Researcher: The target is a bacterial toxin: MMAYTLVISPVARDDLKQIYQYGALNWGISRATSYLEHIKEQLWHLTEHPEMGVMRDELLPAMRSLSVDSHVVFYRLQELQVQIVRVLHARQDPQLHIK

The starting nanobody, numbered sequentially along its chain, is: EVQLVESGGGLVQPGGSLRLSCAASGFTVSDYLMSWVRQAPGKGLEWIGRIFRRGSTDYNPSLKSLVTISRDNSKNTLYLQMNSLRAEDTATYYCARIAIDDSFDSTVWRAYPDYWGQGTTVTVSS

Folding the sequences together gives this model.
């Protein structure tokens, strides 16, 4: 069984940090922590199910997206890596934020 | 002190079912990613599956139809249900606690076993 490595881009790390900070201010620390953990758990599922996201080649070659509650994870599969590119709110336009 | 103790192994006939237990002490099972692994005689370790803190699971595709991982938080115990057992399922079965390093300071997130049980042996034979 080939295991995928989970790689998080600097911008995606900032995305996750902002999601946590927003949630902590608006819903409290407990709910924000739980929400962030849910997103991270989905990222870990991708290491066993890397092709479960929807293909998004129109954004970038090999790009995929996976919806997690109010957010969408954008990732690429390359060199046995799940490369997390962005984590955007579902209402954001990915064309404006991916490139 | 962190400890994991597997039990429930034994002799079972082909086609039978068995539920293995992994009793944890020194930590709360629902706070960690937990995994089951087995080792058949003369073979390497084979990953069976994992259960995440929020309760979702992943399984080895070759075993997915035969196994189910669950837990009982009131007993702080992890379970492996195995069905339709075959001779090739003869192995020592281990549970493991998985440490996750998913810090915002890291670009590569890592997961690795930090505690193992002693194993329980399952023999599938007529």
């Amino acid at each position: 069984m080939m295991a995928y490595t989970l790689v998080i881009s600097p911008v995606a790390r900032d995305d996750l940090k902002q999601i946590y900070q927003y949630g902590a201010l608006n819903w409290g620390i407990s709910r924000a922590t739980s929400y962030l953990e849910h997103i991270k758990e989905q990222l870990w599922h991708l290491t066993e199910h890397p092709e479960m996201g929807v293909m998004r080649d129109e954004l970038l070659p090999a790009m995929r997206s996976l919806s997690v509650d109010s957010h969408v994870v954008f990732y690429r599969l390359q060199e046995l890596q799940v490369q997390i590119v962005r984590v955007l709110h579902a209402r954001q336009d990915p064309q404006l934020h991916i490139k | 002190e962190v400890q994991l103790v597997e039990s429930g192994g034994g002799l079972v006939q082909p086609g039978g079912s068995l539920r293995l237990s992994c009793a944890a002490s020194g930590f709360t099972v629902s706070d960690y990613l937990m995994s089951w692994v087995r080792q058949a005689p003369g073979k390497g370790l084979e990953w069976i599956g994992r259960i995440f803190r929020r309760g979702s699971t992943d399984y080895n595709p070759s075993l997915k139809s035969l196994v189910t991982i669950s837990r009982d938080n009131s007993k702080n115990t992890l379970y492996l249900q195995m069905n339709s057992l075959r001779a090739e399922d003869t192995a020592t079965y281990y549970c493991a606690r998985i440490a996750i390093d998913d810090s915002f300071d890291s670009t590569v997130w890592r997961a690795y076993p930090d505690y193992w049980g002693q194993g329980t042996t399952v023999t599938v034979s007529s």

Modeller: All structures and binding effects here are model predictions, not experimental findings.

Researcher: True or false: T107->E with A111->D, both in the binder's CDR3, would boost affinity.

Modeller: False; predicted affinity falls sharply. T107 pairs backbones with target I8 and A111 rests against target W44, but the mutant has no reliable placement. Neither swap can be blamed alone.

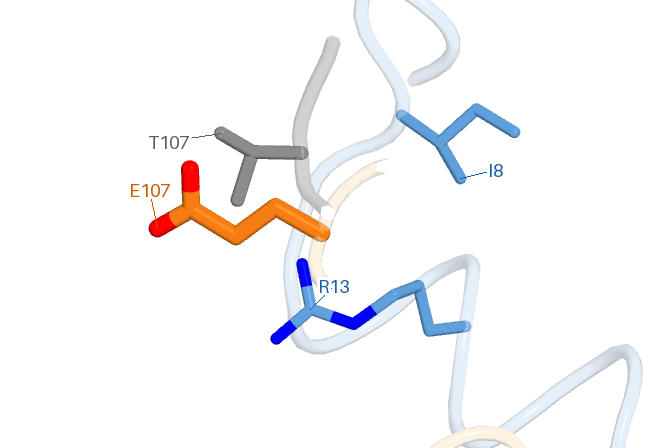
T107->E near target I8 and R13, with the old side chain gray, the new one orange and target residues blue. These views use one predicted model apiece and draw its polar contacts as dashes; the discussion ignores those that don't recur across predictions.

Researcher: Is the CDR3 mutant with I98->V and F104->L stronger or weaker than the parent sequence?

Modeller: Stronger, by prediction, so both swaps stay. Position 98 makes no lasting target contact either way. Leucine keeps phenylalanine's packing against target L16 and K17, loses a backbone hydrogen bond to R13 and adds K40. Binder D102 also gains packing and a hydrogen bond with target W44. The loop may settle better, though either swap could be responsible.

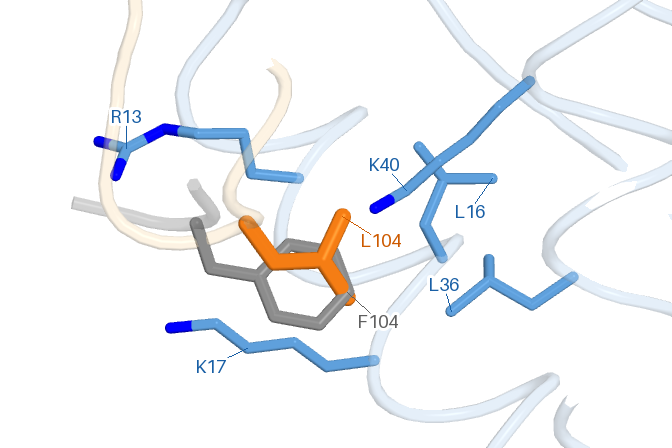
F104->L among target R13, L16, K17 and K40.

Researcher: Is D58->S in CDR2 likely to strengthen binding?

Modeller: No, it is predicted to weaken it greatly. Aspartate hydrogen-bonds to target H45 and H49; serine bonds to E48 instead, and binder S56 loses its bond to target H45. A new salt bridge from binder R50 to target E48 doesn't compensate, suggesting those histidine bonds matter.

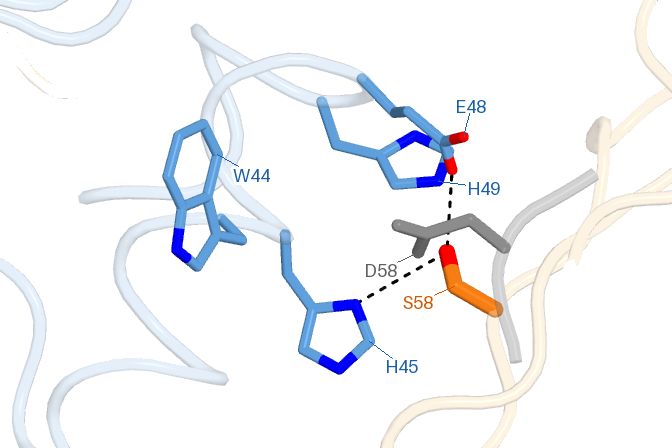
D58->S beside target H45, E48 and H49.

Researcher: True or false: A111->D alone would boost affinity.

Modeller: True, modelled affinity rises, and D111 joins the parent sequence. Both side chains lie against target W44, and binder R54 loses a hydrogen bond to target S34's backbone, so the contacts don't explain the gain.

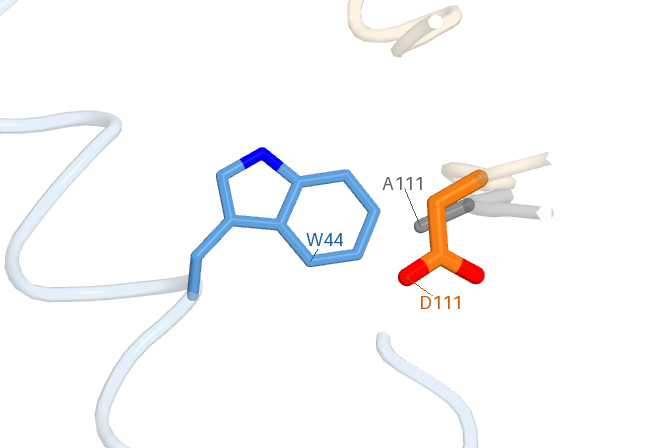
A111->D beside target W44.

Researcher: Does R54->Y in CDR2 give a stronger or weaker binder?

Modeller: Much weaker, in the predictions. Arginine lies against target H38 and forms a salt bridge with E41. Tyrosine lacks that charge, which may be why no convincing complex emerges.

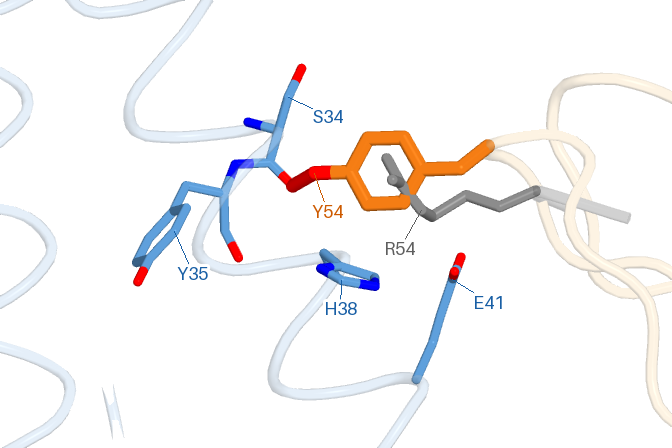
R54->Y near target S34, H38 and E41.

Researcher: Are R54->Q and S56->T in CDR2, with D101->R in CDR3, likely to strengthen binding?

Modeller: No, expect far weaker binding, with no dependable pose. Glutamine cannot keep the salt bridge to target E41. S56 had hydrogen-bonded to target E41 and H45, while D101 only grazed target W44. The three effects can't be separated.

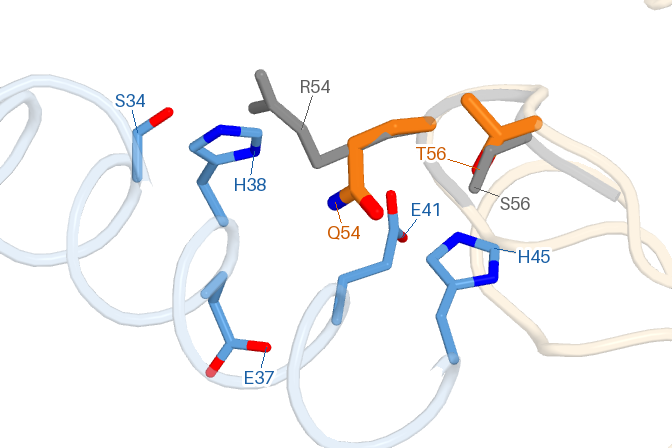
R54->Q and S56->T, overlaid on the parent's pose, near target H38, E41 and H45.

Researcher: True or false: D58->Y with T107->S would boost affinity.

Modeller: False; computed affinity drops steeply and the placement is uncertain. Tyrosine may be too large for aspartate's spot by target H45 and H49. But T107, which bonds to target R13 and the I8 backbone, changes too.

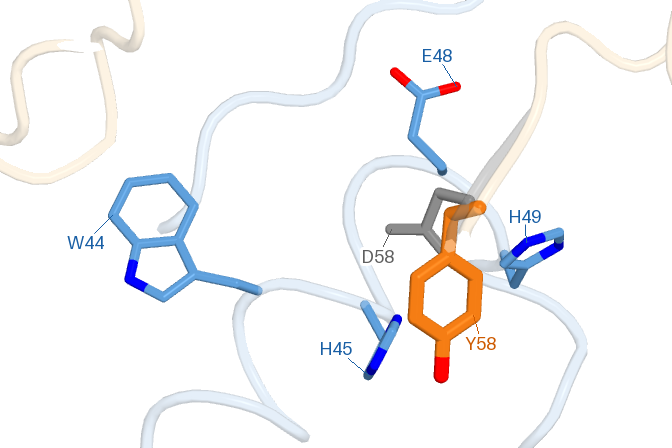
D58->Y, overlaid on the parent's pose, near target H45, E48 and H49.

Researcher: Is the T107->Q mutant stronger or weaker than the parent sequence?

Modeller: Far weaker, as modelled. Glutamine loses threonine's bonds to target I8 and R13 without finding a stable partner, and binder W109 leaves target L16. Losing a backbone bond suggests that more than a side chain has moved.

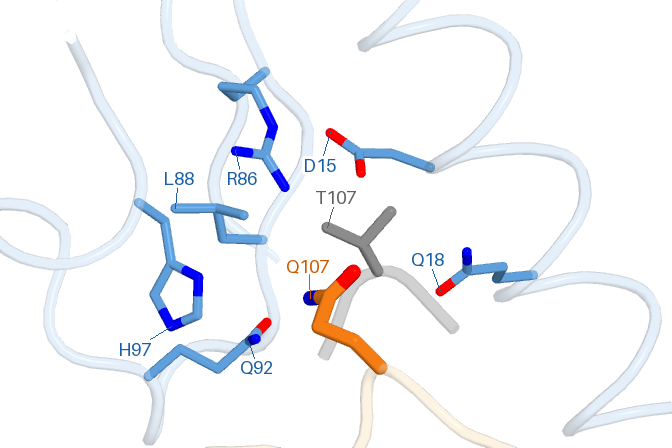
T107->Q, with the parent overlaid on the mutant's pose, near target D15, Q18, R86 and L88.

Researcher: Are R50->E and F52->R in CDR2, with R110->L in CDR3, likely to strengthen binding?

Modeller: No, predicted binding is much weaker, with no trustworthy arrangement. R50 hydrogen-bonds to target T47 and the W44 backbone, F52 covers target E41, W44 and H45, and R110 just brushes that tryptophan. Reversing a charge and removing an aromatic ring plausibly disrupts this patch.

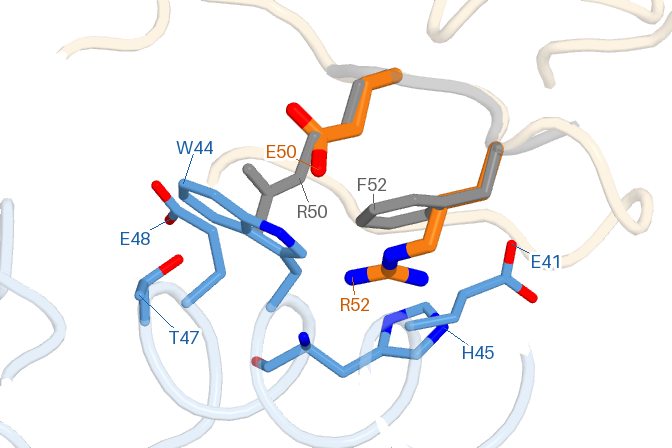
R50->E and F52->R, overlaid on the parent's pose, near target W44, H45 and T47.

Researcher: True or false: F52->V, R53->K and R54->H together would boost affinity.

Modeller: False; expected affinity falls a long way, and the pose is unresolved. Valine offers less surface than phenylalanine, while the arginines' salt bridges, from 53 to target E37 and from 54 to target E41, are put at risk. Any of these could contribute.

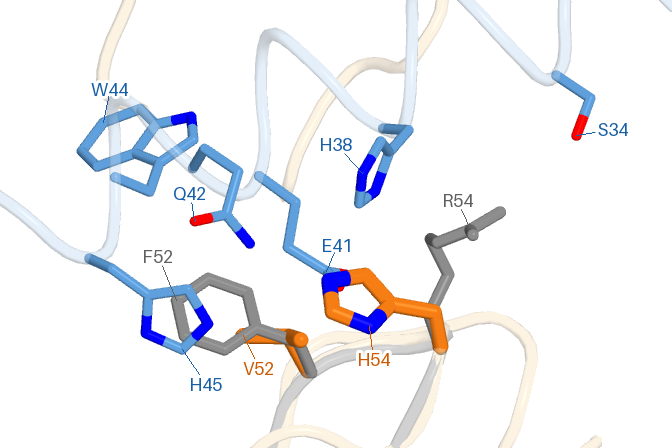
R54->H and F52->V, overlaid on the parent's pose, near target H38, E41 and W44.

Researcher: Do L104->N and D105->F in CDR3 make a stronger or weaker binder?

Modeller: Much weaker by prediction, with no clear placement. L104 nestles against target L16, K17 and K40, and D105 forms a salt bridge with target K17. Making the greasy residue polar and the charged one greasy probably mismatches this surface.

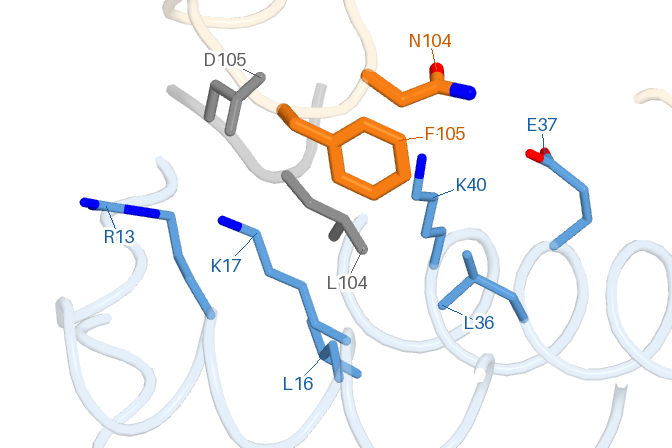
D105->F and L104->N, overlaid on the parent's pose, near target L16, K17 and K40.

Researcher: Are R53->K, T107->E and CDR3's Y112->R likely to strengthen binding?

Modeller: Yes, the predictions say so, and all three carry forward. Lysine gives up the salt bridge to target E37, glutamate keeps the backbone bond to target I8 but loses R13, and position 112 has no persistent contact either way. None of that explains the gain. E107 and D111 fared badly together in the first mutant, so their effect seems to depend on the surrounding sequence.

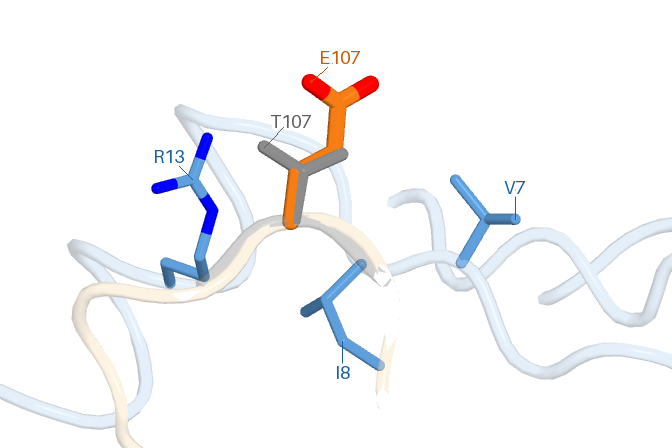
T107->E beside target V7, I8 and R13.

Researcher: True or false: D101->I with E107->M would boost affinity.

Modeller: False; modelled affinity plunges, leaving no reliable pose. D101 only skims target W44, and E107 holds target I8 through its backbone, so direct contacts explain little. Replacing two acids with hydrophobic residues might reshape CDR3.

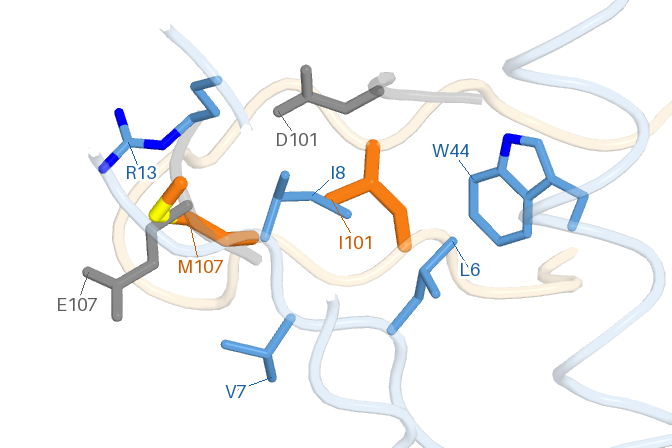
E107->M and D101->I, overlaid on the parent's pose, near target I8, R13 and W44.

Researcher: Is the mutant with R54->I, S56->T and D111->N stronger or weaker?

Modeller: Far weaker, as computed, though most contacts survive. Isoleucine still meets target H38 and E41, trading a hydrogen bond to S34 for one from its own backbone to E41. Threonine keeps serine's bonds, and asparagine stays against target W44. The lost charges may matter, but the cause is unclear.

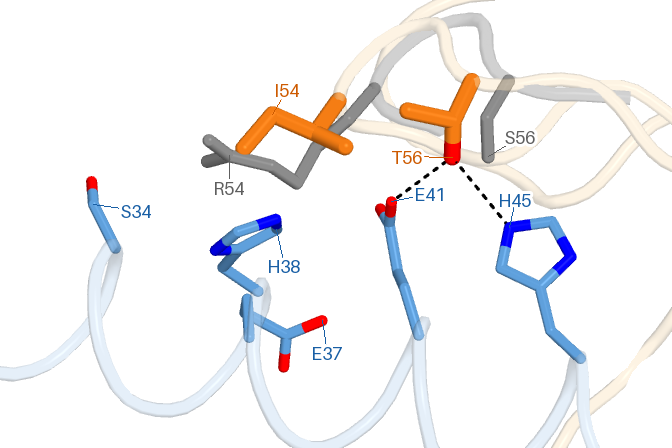
R54->I and S56->T near target S34, H38, E41 and H45.

Researcher: Is L104->W likely to strengthen binding?

Modeller: No, it is expected to weaken it. Tryptophan keeps target L16 and K17 and reaches Y20 and L36, but loses K40. Binder D105 also loses its salt bridge to target K17, and binder D102 its packing against target W44. The larger ring seems to displace its neighbours.

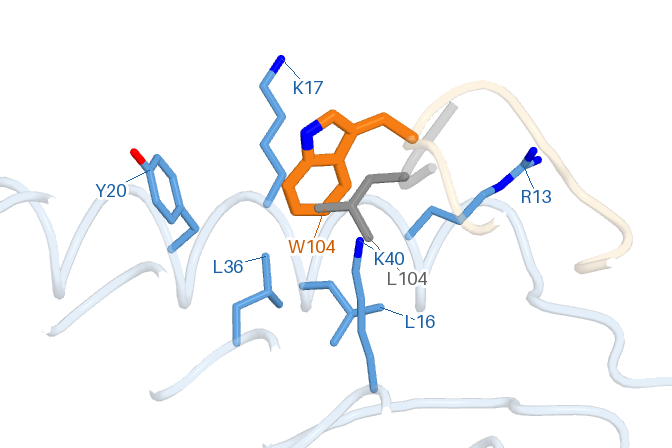
L104->W among target L16, K17, Y20, L36 and K40.

Researcher: True or false: L33->A in CDR1, with R54->G and CDR3's I100->V, would boost affinity.

Modeller: False; predicted affinity is far lower and the pose uncertain. Glycine removes the side chain that meets target S34, H38 and E41, and valine trims one lying against target W44. L33 has no stable target contact but might support the loops.

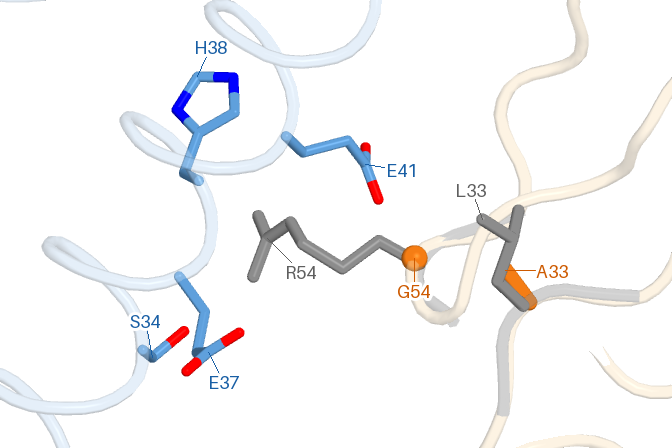
R54->G and L33->A, overlaid on the parent's pose, with target S34, H38 and E41.

Researcher: Is the S56->H mutant stronger or weaker than the parent sequence?

Modeller: Much weaker, by prediction. Histidine loses serine's hydrogen bonds to target E41 and H45, and binder F52 also comes away from H45. The ring is probably too bulky here.

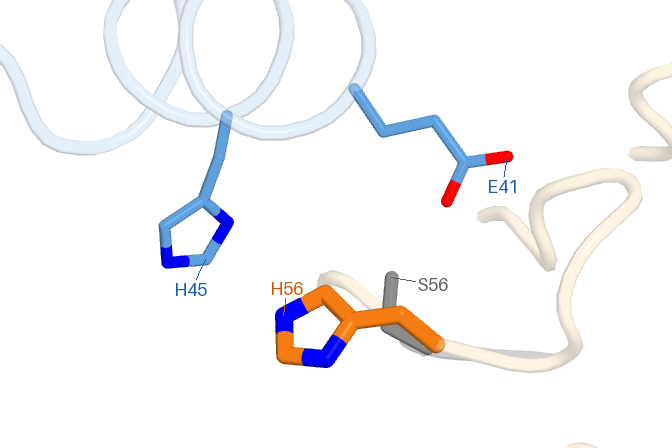
S56->H beside target E41 and H45.

Researcher: Which design is best overall?

Modeller: The one carrying R53->K, I98->V, F104->L, T107->E, A111->D and Y112->R. It has a confidently modelled interface and is predicted to bind far better than the start: EVQLVESGGGLVQPGGSLRLSCAASGFTVSDYLMSWVRQAPGKGLEWIGRIFKRGSTDYNPSLKSLVTISRDNSKNTLYLQMNSLRAEDTATYYCARVAIDDSLDSEVWRDRPDYWGQGTTVTVSS

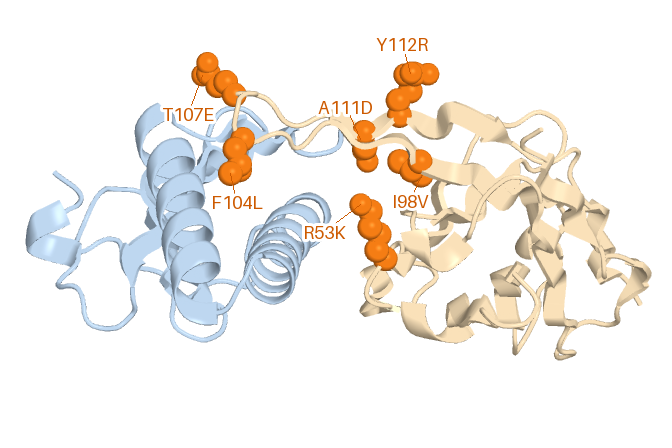
The final complex, with the target pale blue, the binder pale orange and side chains that differ from the start as orange spheres.

Researcher: What does this target want from a binder?

Modeller: The predictions favor surrounding target W44 with the binder's aromatic F52 and W109, aliphatic I100, and acidic D102 and D111. W109, never swapped, also pairs backbones with target L6, as position 107 does with target I8. CDR3 does best with a medium-sized hydrophobic residue at 104, and its acids at 102 and 105 meet target K40 and K17.

In CDR2, they favor arginine at 50 for hydrogen bonding, arginine at 54 and small serine at 56 facing target E41, and aspartate at 58 for target H45 and H49. They argue against bulk at 56 or 104, shortening D58, and losing the backbone pairing at 107. Every mutant replacing R54 also fares much worse, even when its packing survives.